The target was a DUF2087 domain-containing protein from Archaea.

Target sequence: MSRLKGLWTILGDIDDPGEREELALVATAIQVHFPDGAVRERSVVEFMAIRFRWPASRTRRRLDALVSLGVLRCTRDLADNWTKVFQVVDRPHVPAAAAVELGA

Starting nanobody, numbered sequentially along the chain: EVQLLESGGGEVQPGGSLRLSCAASGFTVSDYLMSWYRQAPGKQREWVSVILSAGFIFYAESVKGRFTISRDNAKNTLYLQMSSLRAEDTAVYYCAKIDTDNEDDDLDYWGQGTLVTVKP

Folding the sequences together gives this model.
Amino acid sequence: MSRLKGLWTILGDIDDPGEREELALVATAIQVHFPDGAVRERSVVEFMAIRFRWPASRTRRRLDALVSLGVLRCTRDLADNWTKVFQVVDRPHVPAAAAVELGA
Amino acid sequence: EVQLLESGGGEVQPGGSLRLSCAASGFTVSDYLMSWYRQAPGKQREWVSVILSAGFIFYAESVKGRFTISRDNAKNTLYLQMSSLRAEDTAVYYCAKIDTDNEDDDLDYWGQGTLVTVKP
């Protein structure tokens, strides 16, 4: 709960309140229910289907949007049929002079 | 042909244990989201536990610590080990296969259910 405060600030740029809520549900699900904060697309799809009865297409759209917003990072696991893997981006507040341009 | 066959229900005293089984045919259990639900008399069907295709496991708060979901890929069977049973656990228990890989959600399958009665 408190760890997700920055999430609502980032989502504040989303005009549609329903879209904001759905994005928050996906980000929260990943952070709370998958221990590493890194999770395969299929697992997120399955979790949202069982917990909220979402169709897979909705979950995928929200995952893509969270990547575009910088809330999630997406990579592909070449060893596992190029499966998408999502991870919550850990973004501690960093003063501009100390910002790291590599590795993130 | 997809089929799910539940078994292992019965009568048990409070504090007792039962193991439910869901034998699957027509698909591989580890490829799909597999779940247990239950429905007590006069109540809505409620979710109990799930094992995702990748092996992540989740429980409803009311059963956490007392129930254990598992699967045996060699036997293509889903299990629910129930311990410390209470009267409130009395219900018909159903296993379900949920297909989330397709855009068409009408491919979900349910078993016939198996009755668990926890006697006072």

All structures, and all effects on binding, were computed rather than measured.

## Design 1

The starting nanobody, the first template, received A54D and F56Y in CDR2 and D105E in CDR3. Ala54 had grazed target Ser43 and Glu46, Phe56 had rested against target Phe34 and Ser43, and Asp105 had no lasting contact. On this prediction, the changes would make binding stronger, and the design became the template.

Asp54 hydrogen-bonded to target Ser43, Tyr56 kept the old ring's partners, and Glu105 brushed target Arg53. No single change could be credited.

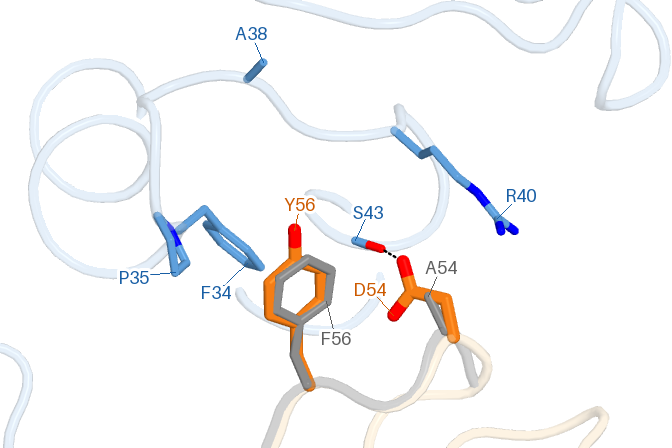
F56Y and A54D near target Phe34, Ala38, Arg40 and Ser43, with old side chains gray, new ones orange and target residues blue. Each close-up shows one of several predicted models, with close polar atoms joined by dashes; some don't hold up in repeat predictions, and the text doesn't count them.

## Design 2

D99L replaced a CDR3 aspartate that only just reached target Arg53. In the model, it appeared to boost binding, and it was carried forward.

Leu99 hydrogen-bonded through its backbone to target Arg53, and binder Ile98 settled against target Ile50. Neither contact used the leucine side chain, so the gain may have come from a better-seated loop.

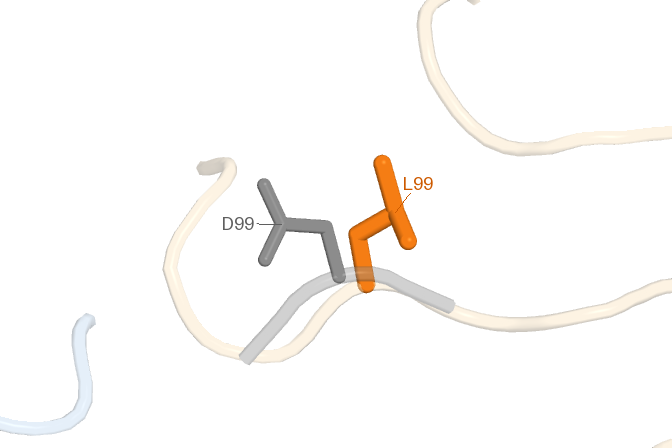
D99L, with no target residue near enough to be drawn.

## Design 3

This design combined L52S, L99I and T100H. Leu52 had lain against target Phe34, Ser43 and Glu46, and Leu99 had bonded to target Arg53. Thr100 had touched target Val45, Glu46 and Ala49 and paired backbones with Ala56. Predicted affinity worsened sharply, and the template stayed.

No reliable pose emerged. Serine may have left a gap, or histidine crowded the target helix, but the effects were not separated.

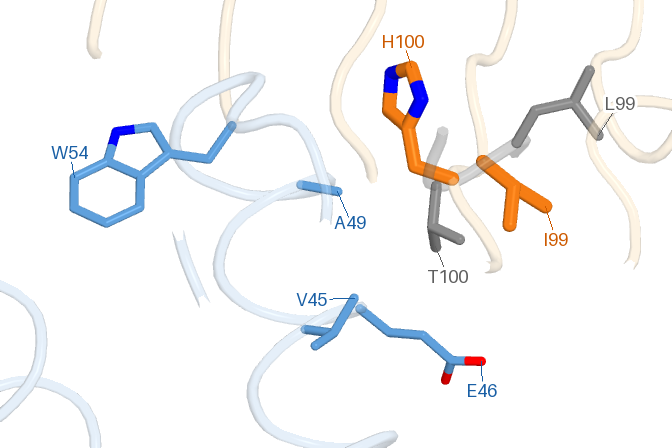
T100H and L99I beside target Val45, Glu46, Ala49 and Trp54.

## Design 4

D54R and Y56T altered CDR2, where Asp54 had bonded to target Ser43 and Tyr56 had covered target Phe34, Val39 and Ser43. The variant was predicted to bind far less strongly than the template and was dropped.

Its placement was uncertain. Threonine offers much less surface than an aromatic ring, a plausible cost, though the charge reversal may also have mattered.

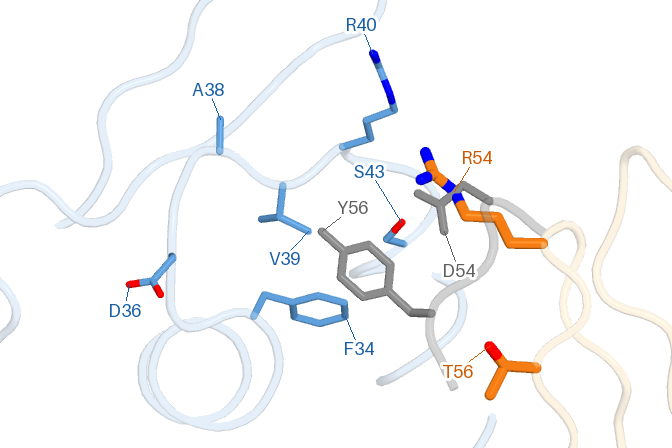
D54R and Y56T near target Phe34, Val39, Arg40 and Ser43.

## Design 5

F58S changed a CDR2 ring nestled against target His33, Phe34 and Phe47. By this calculation, it would make binding much weaker, so Phe58 stayed.

The complex could not be modelled with confidence. A small, polar serine probably could not replace phenylalanine's packing in this aromatic cluster.

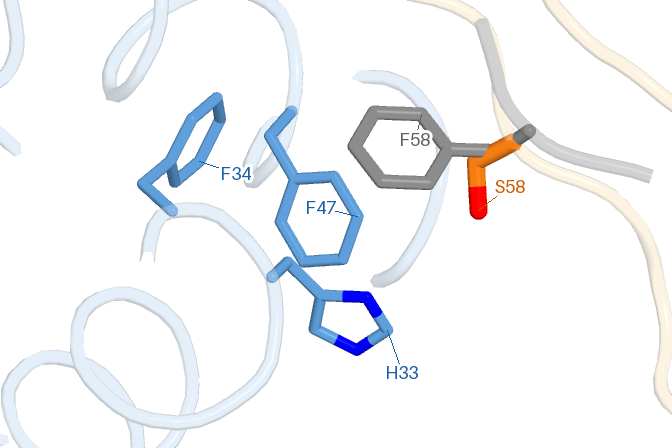
F58S beside target His33, Phe34 and Phe47.

## Design 6

S35G, V50N and E103R changed one residue in each CDR. Ser35 had grazed target Ile50, Val50 had packed against it, and Glu103 had leaned on target Pro55. The changes appeared to compromise modelled binding and were not kept.

Asn50 still met target Ile50, and binder Leu33 joined it, but Gly35, Trp47 and Ile98 did not hold that contact. Binder Glu105 gained packing with target Arg53. Arg103 stayed on target Pro55, close to the target's Arg58. Repulsion between these arginines and poorer hydrophobic cover of target Ile50 were both plausible causes.

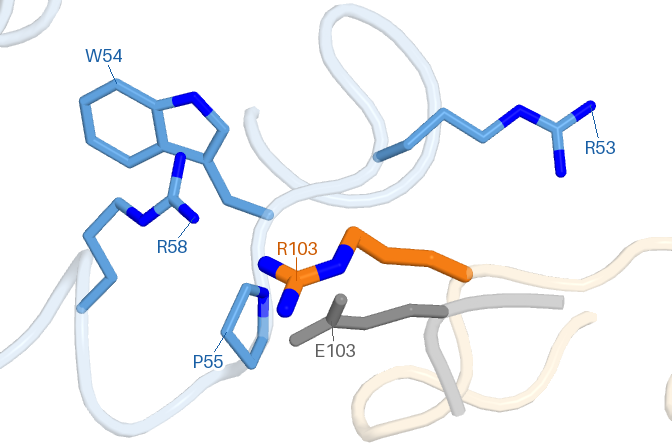
E103R near target Arg53, Trp54, Pro55 and Arg58.

## Design 7

I98V and D108I altered CDR3, where Ile98 had touched target Ile50 and Asp108 had formed a salt bridge with target Arg53. Computed affinity fell steeply, leaving the template unchanged.

Neither new residue held a steady contact, and binder Thr100 lost its backbone bond to target Ala56. Losing both packing and charge pairing probably loosened the loop.

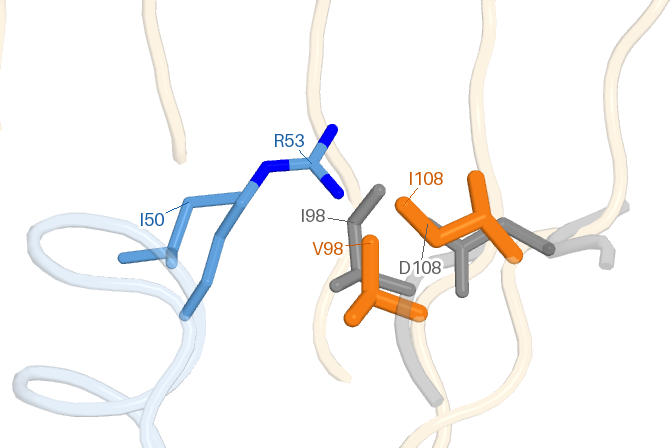
I98V and D108I with target Ile50 and Arg53.

## Design 8

D108Q alone replaced the aspartate paired with target Arg53. This variant was expected to bind far less strongly than the template and was set aside.

It gave no dependable pose. Glutamine is polar but longer and uncharged, so the result suggested that the salt bridge mattered, consistent with design 7.

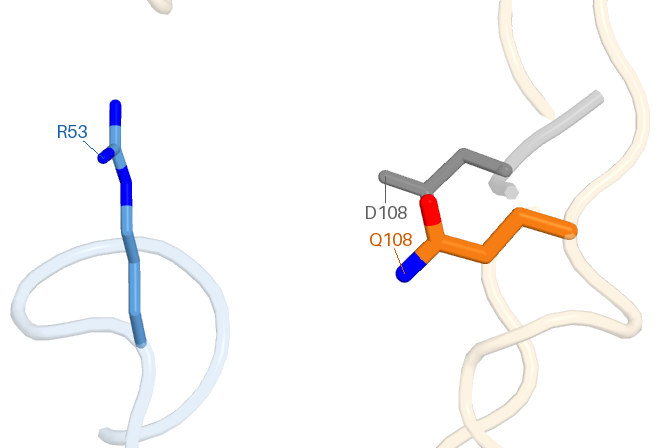
D108Q beside target Arg53.

## Design 9

L33D, Y56E and T100E introduced acidic side chains. Leu33 in CDR1 had touched target Glu46, Tyr56 had covered target Phe34, Val39 and Ser43, and Thr100 had met target Val45, Glu46, Ala49 and Ala56. On this prediction, binding would be far weaker, and the template stood.

No trustworthy arrangement was found. Acids at positions 33 and 100 may have repelled target Glu46, compounding the loss of the ring at 56.

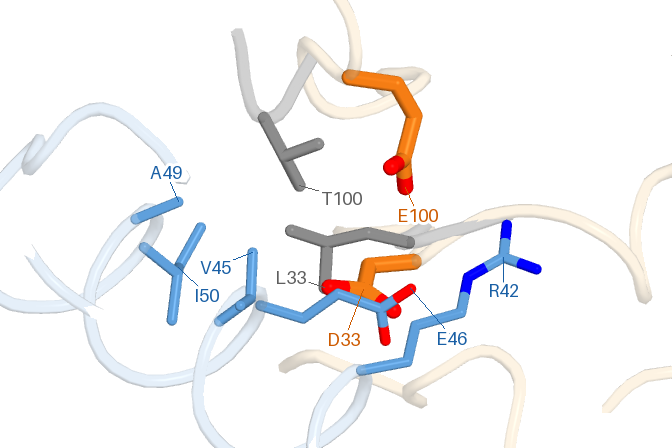
T100E and L33D, laid onto the template's pose, near target Arg42, Val45, Glu46, Ala49 and Ile50.

## Design 10

I98D, L99D and N102E all lay in CDR3. Ile98 had rested on target Ile50, while the backbones of Leu99 and Asn102 had bonded to target Arg53. In the model, the changes appeared to compromise binding severely and were discarded.

The binding geometry was unresolved. Extra charge in an already acidic loop may have distorted it, and aspartate would be a poor partner for target Ile50.

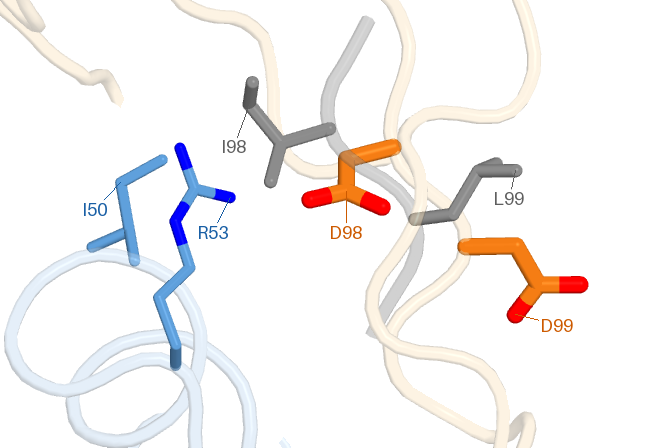
I98D and L99D near target Ile50 and Arg53.

## Design 11

D54N and Y56F removed a charge and a hydroxyl. Asp54 had bonded to target Ser43, and Tyr56 had contacted target Phe34, Val39 and Ser43. Predicted affinity worsened greatly, and neither change was kept.

The nanobody could not be placed reliably. The contacts did not explain so large a loss, especially as Phe56 had packed against the target in the starting design.

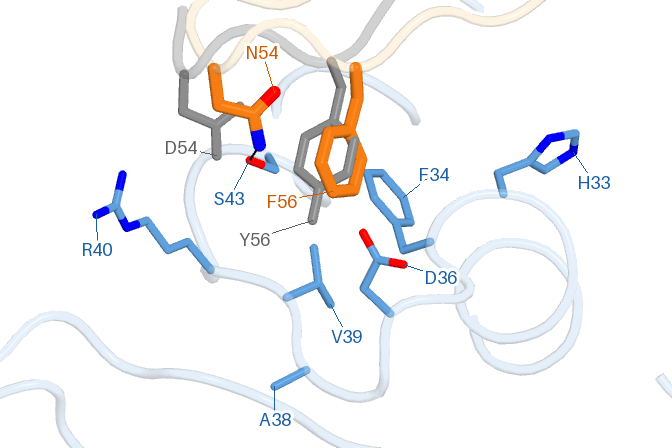
Y56F and D54N near target Phe34, Val39, Arg40 and Ser43.

## Design 12

D54A restored the starting alanine where Asp54 had bonded to target Ser43, and D106I replaced a CDR3 aspartate with no stable contact. The variant was predicted to bind more strongly than the template and replaced it.

Ile106 packed against target Ala49, Arg53, Trp54 and Pro55, while Ala54 only skimmed target Ser43 and Glu46. Binder Glu103 gained backbone pairing with target Ala56 and Ser57, and binder Leu33 reached target Ile50. Binder Ser53, Ile98 and Thr100 lost contacts with target Arg42, Ile50 and Ala49, respectively. The new hydrophobic packing was a likely source of the gain, although D106I was never tried alone.

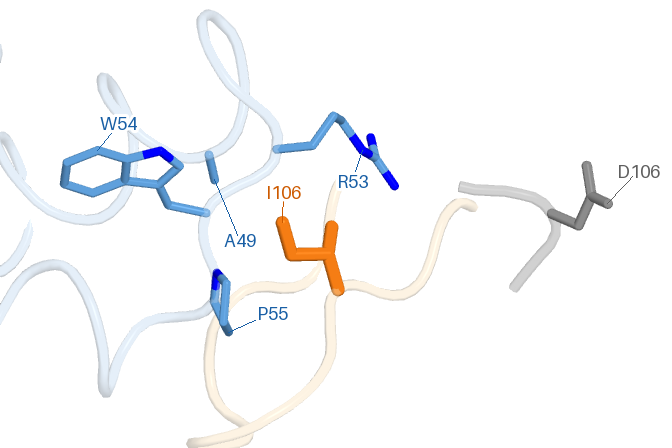
D106I, with the old binder laid onto the new pose, beside target Ala49, Arg53, Trp54 and Pro55.

## Design 13

L33I, Y56F and E103D came together. Leu33 had touched target Glu46 and Ile50, and Tyr56 target Phe34 and Ser43. Glu103 had hydrogen-bonded to target Ala56 and Ser57 and formed a salt bridge with target Arg60. As calculated, the changes would make binding weaker, so the template remained.

Ile33 and Phe56 kept the same partners, but Asp103 disengaged. Binder Leu52 traded target Ser43 for Phe47, and binder Ile98 regained target Ile50. The lost CDR3 bonds may have been costly, but could not be blamed on E103D alone.

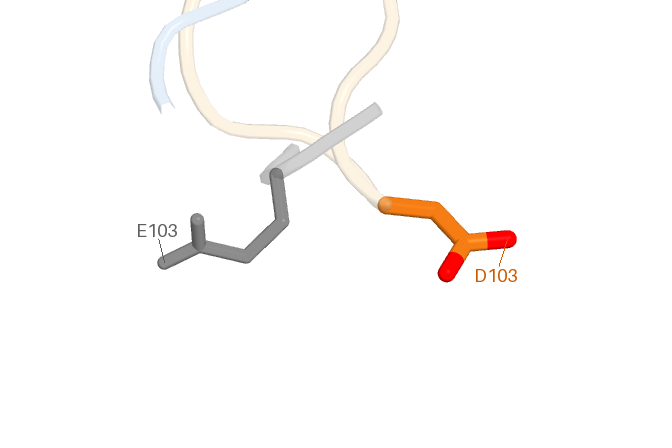
E103D, with the old binder laid onto the new pose and no target residue near enough to be drawn.

## Design 14

L33R replaced the leucine lying across target Glu46 and Ile50. It appeared to compromise predicted binding heavily and was not carried forward.

No convincing pose resulted. Despite the target's nearby glutamate, this site seemed to favor a compact hydrophobic side chain over a long, charged one.

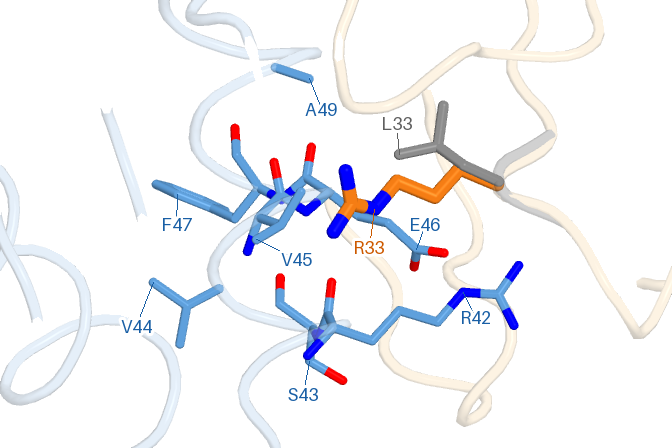
L33R, laid onto the template's pose, near target Arg42, Ser43, Glu46 and Phe47.

## Design 15

E103D alone shortened the glutamate that had engaged target Ala56, Ser57 and Arg60. Computed affinity was roughly maintained, and the template kept Glu103.

Asp103 preserved the backbone pairing and salt bridge, with less side-chain contact to target Ser57. Either acid apparently served, so the loss in design 13 probably arose from L33I, Y56F or the combination of changes.

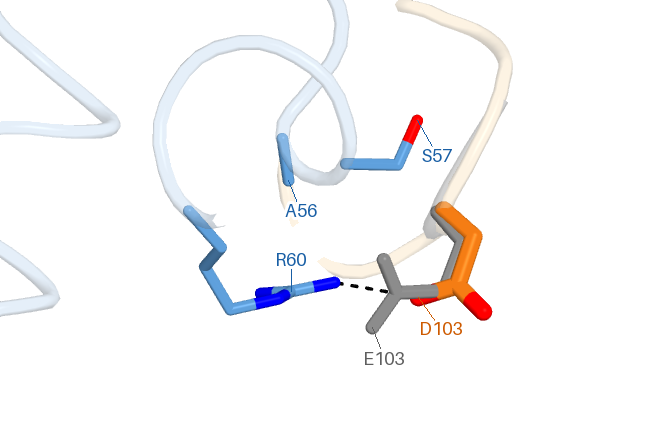
E103D beside target Ala56, Ser57 and Arg60.

## Design 16

L33N and Y56W changed the leucine on target Glu46 and Ile50 and the tyrosine on target Phe34 and Ser43. The variant was modelled to bind far less strongly than the template and was dropped.

Asn33 kept the leucine's partners, but Trp56 held only target Phe34. Binder Asp31 and Leu52 lost target Arg42 and Phe34, respectively. In the framework, Trp47 moved from target Ile50 to Phe47 and Arg51, and Tyr37 bonded to the backbone of target Ile50. The larger ring, the polar asparagine or both may have shifted the nanobody into a poorer fit.

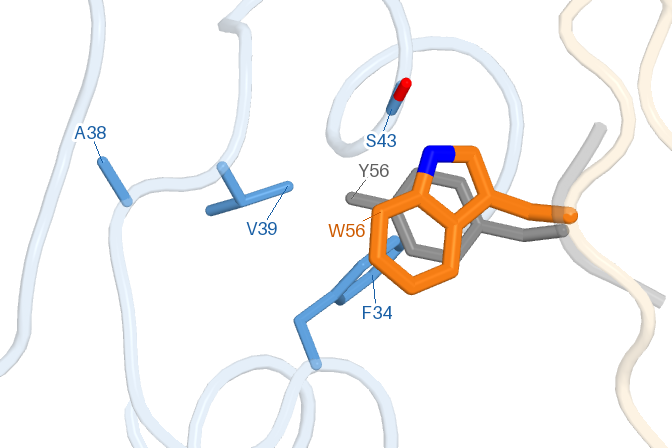
Y56W near target Phe34, Ala38, Val39 and Ser43.

## What the predictions favored

Design 12 ranked best, with a confidently modelled interface and far stronger predicted binding than the start. It carried F56Y, D99L, D105E and D106I.

Final sequence: EVQLLESGGGEVQPGGSLRLSCAASGFTVSDYLMSWYRQAPGKQREWVSVILSAGYIFYAESVKGRFTISRDNAKNTLYLQMSSLRAEDTAVYYCAKILTDNEDEILDYWGQGTLVTVKP

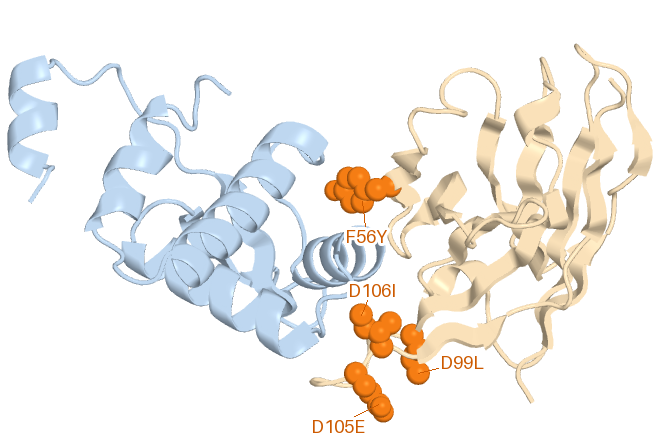
The final complex, with the target pale blue, the binder pale orange and side chains that differ from the start as orange spheres.

The predictions favored hydrophobic cover of the target helix bearing Glu46 and Ile50, supplied by binder Leu33, Trp47, Val50 and Leu52. Binder Asp31 and Ser53 added hydrogen bonds to target Arg42 and Glu46. Aromatic side chains suited the area around target Phe34, with phenylalanine at binder position 58 and, on evidence from combined changes only, tyrosine at 56.

In CDR3, they favored hydrophobic Ile106 against target Ala49, Trp54 and Pro55, Asp108 opposite target Arg53, and either acid at 103 opposite target Arg60. Single changes argued most clearly against serine at binder position 58, arginine at 33 and a neutral residue at 108. Combined changes also cautioned against polar replacements at 33, 50 and 52, arginine at 103, and added acids across 98 to 102.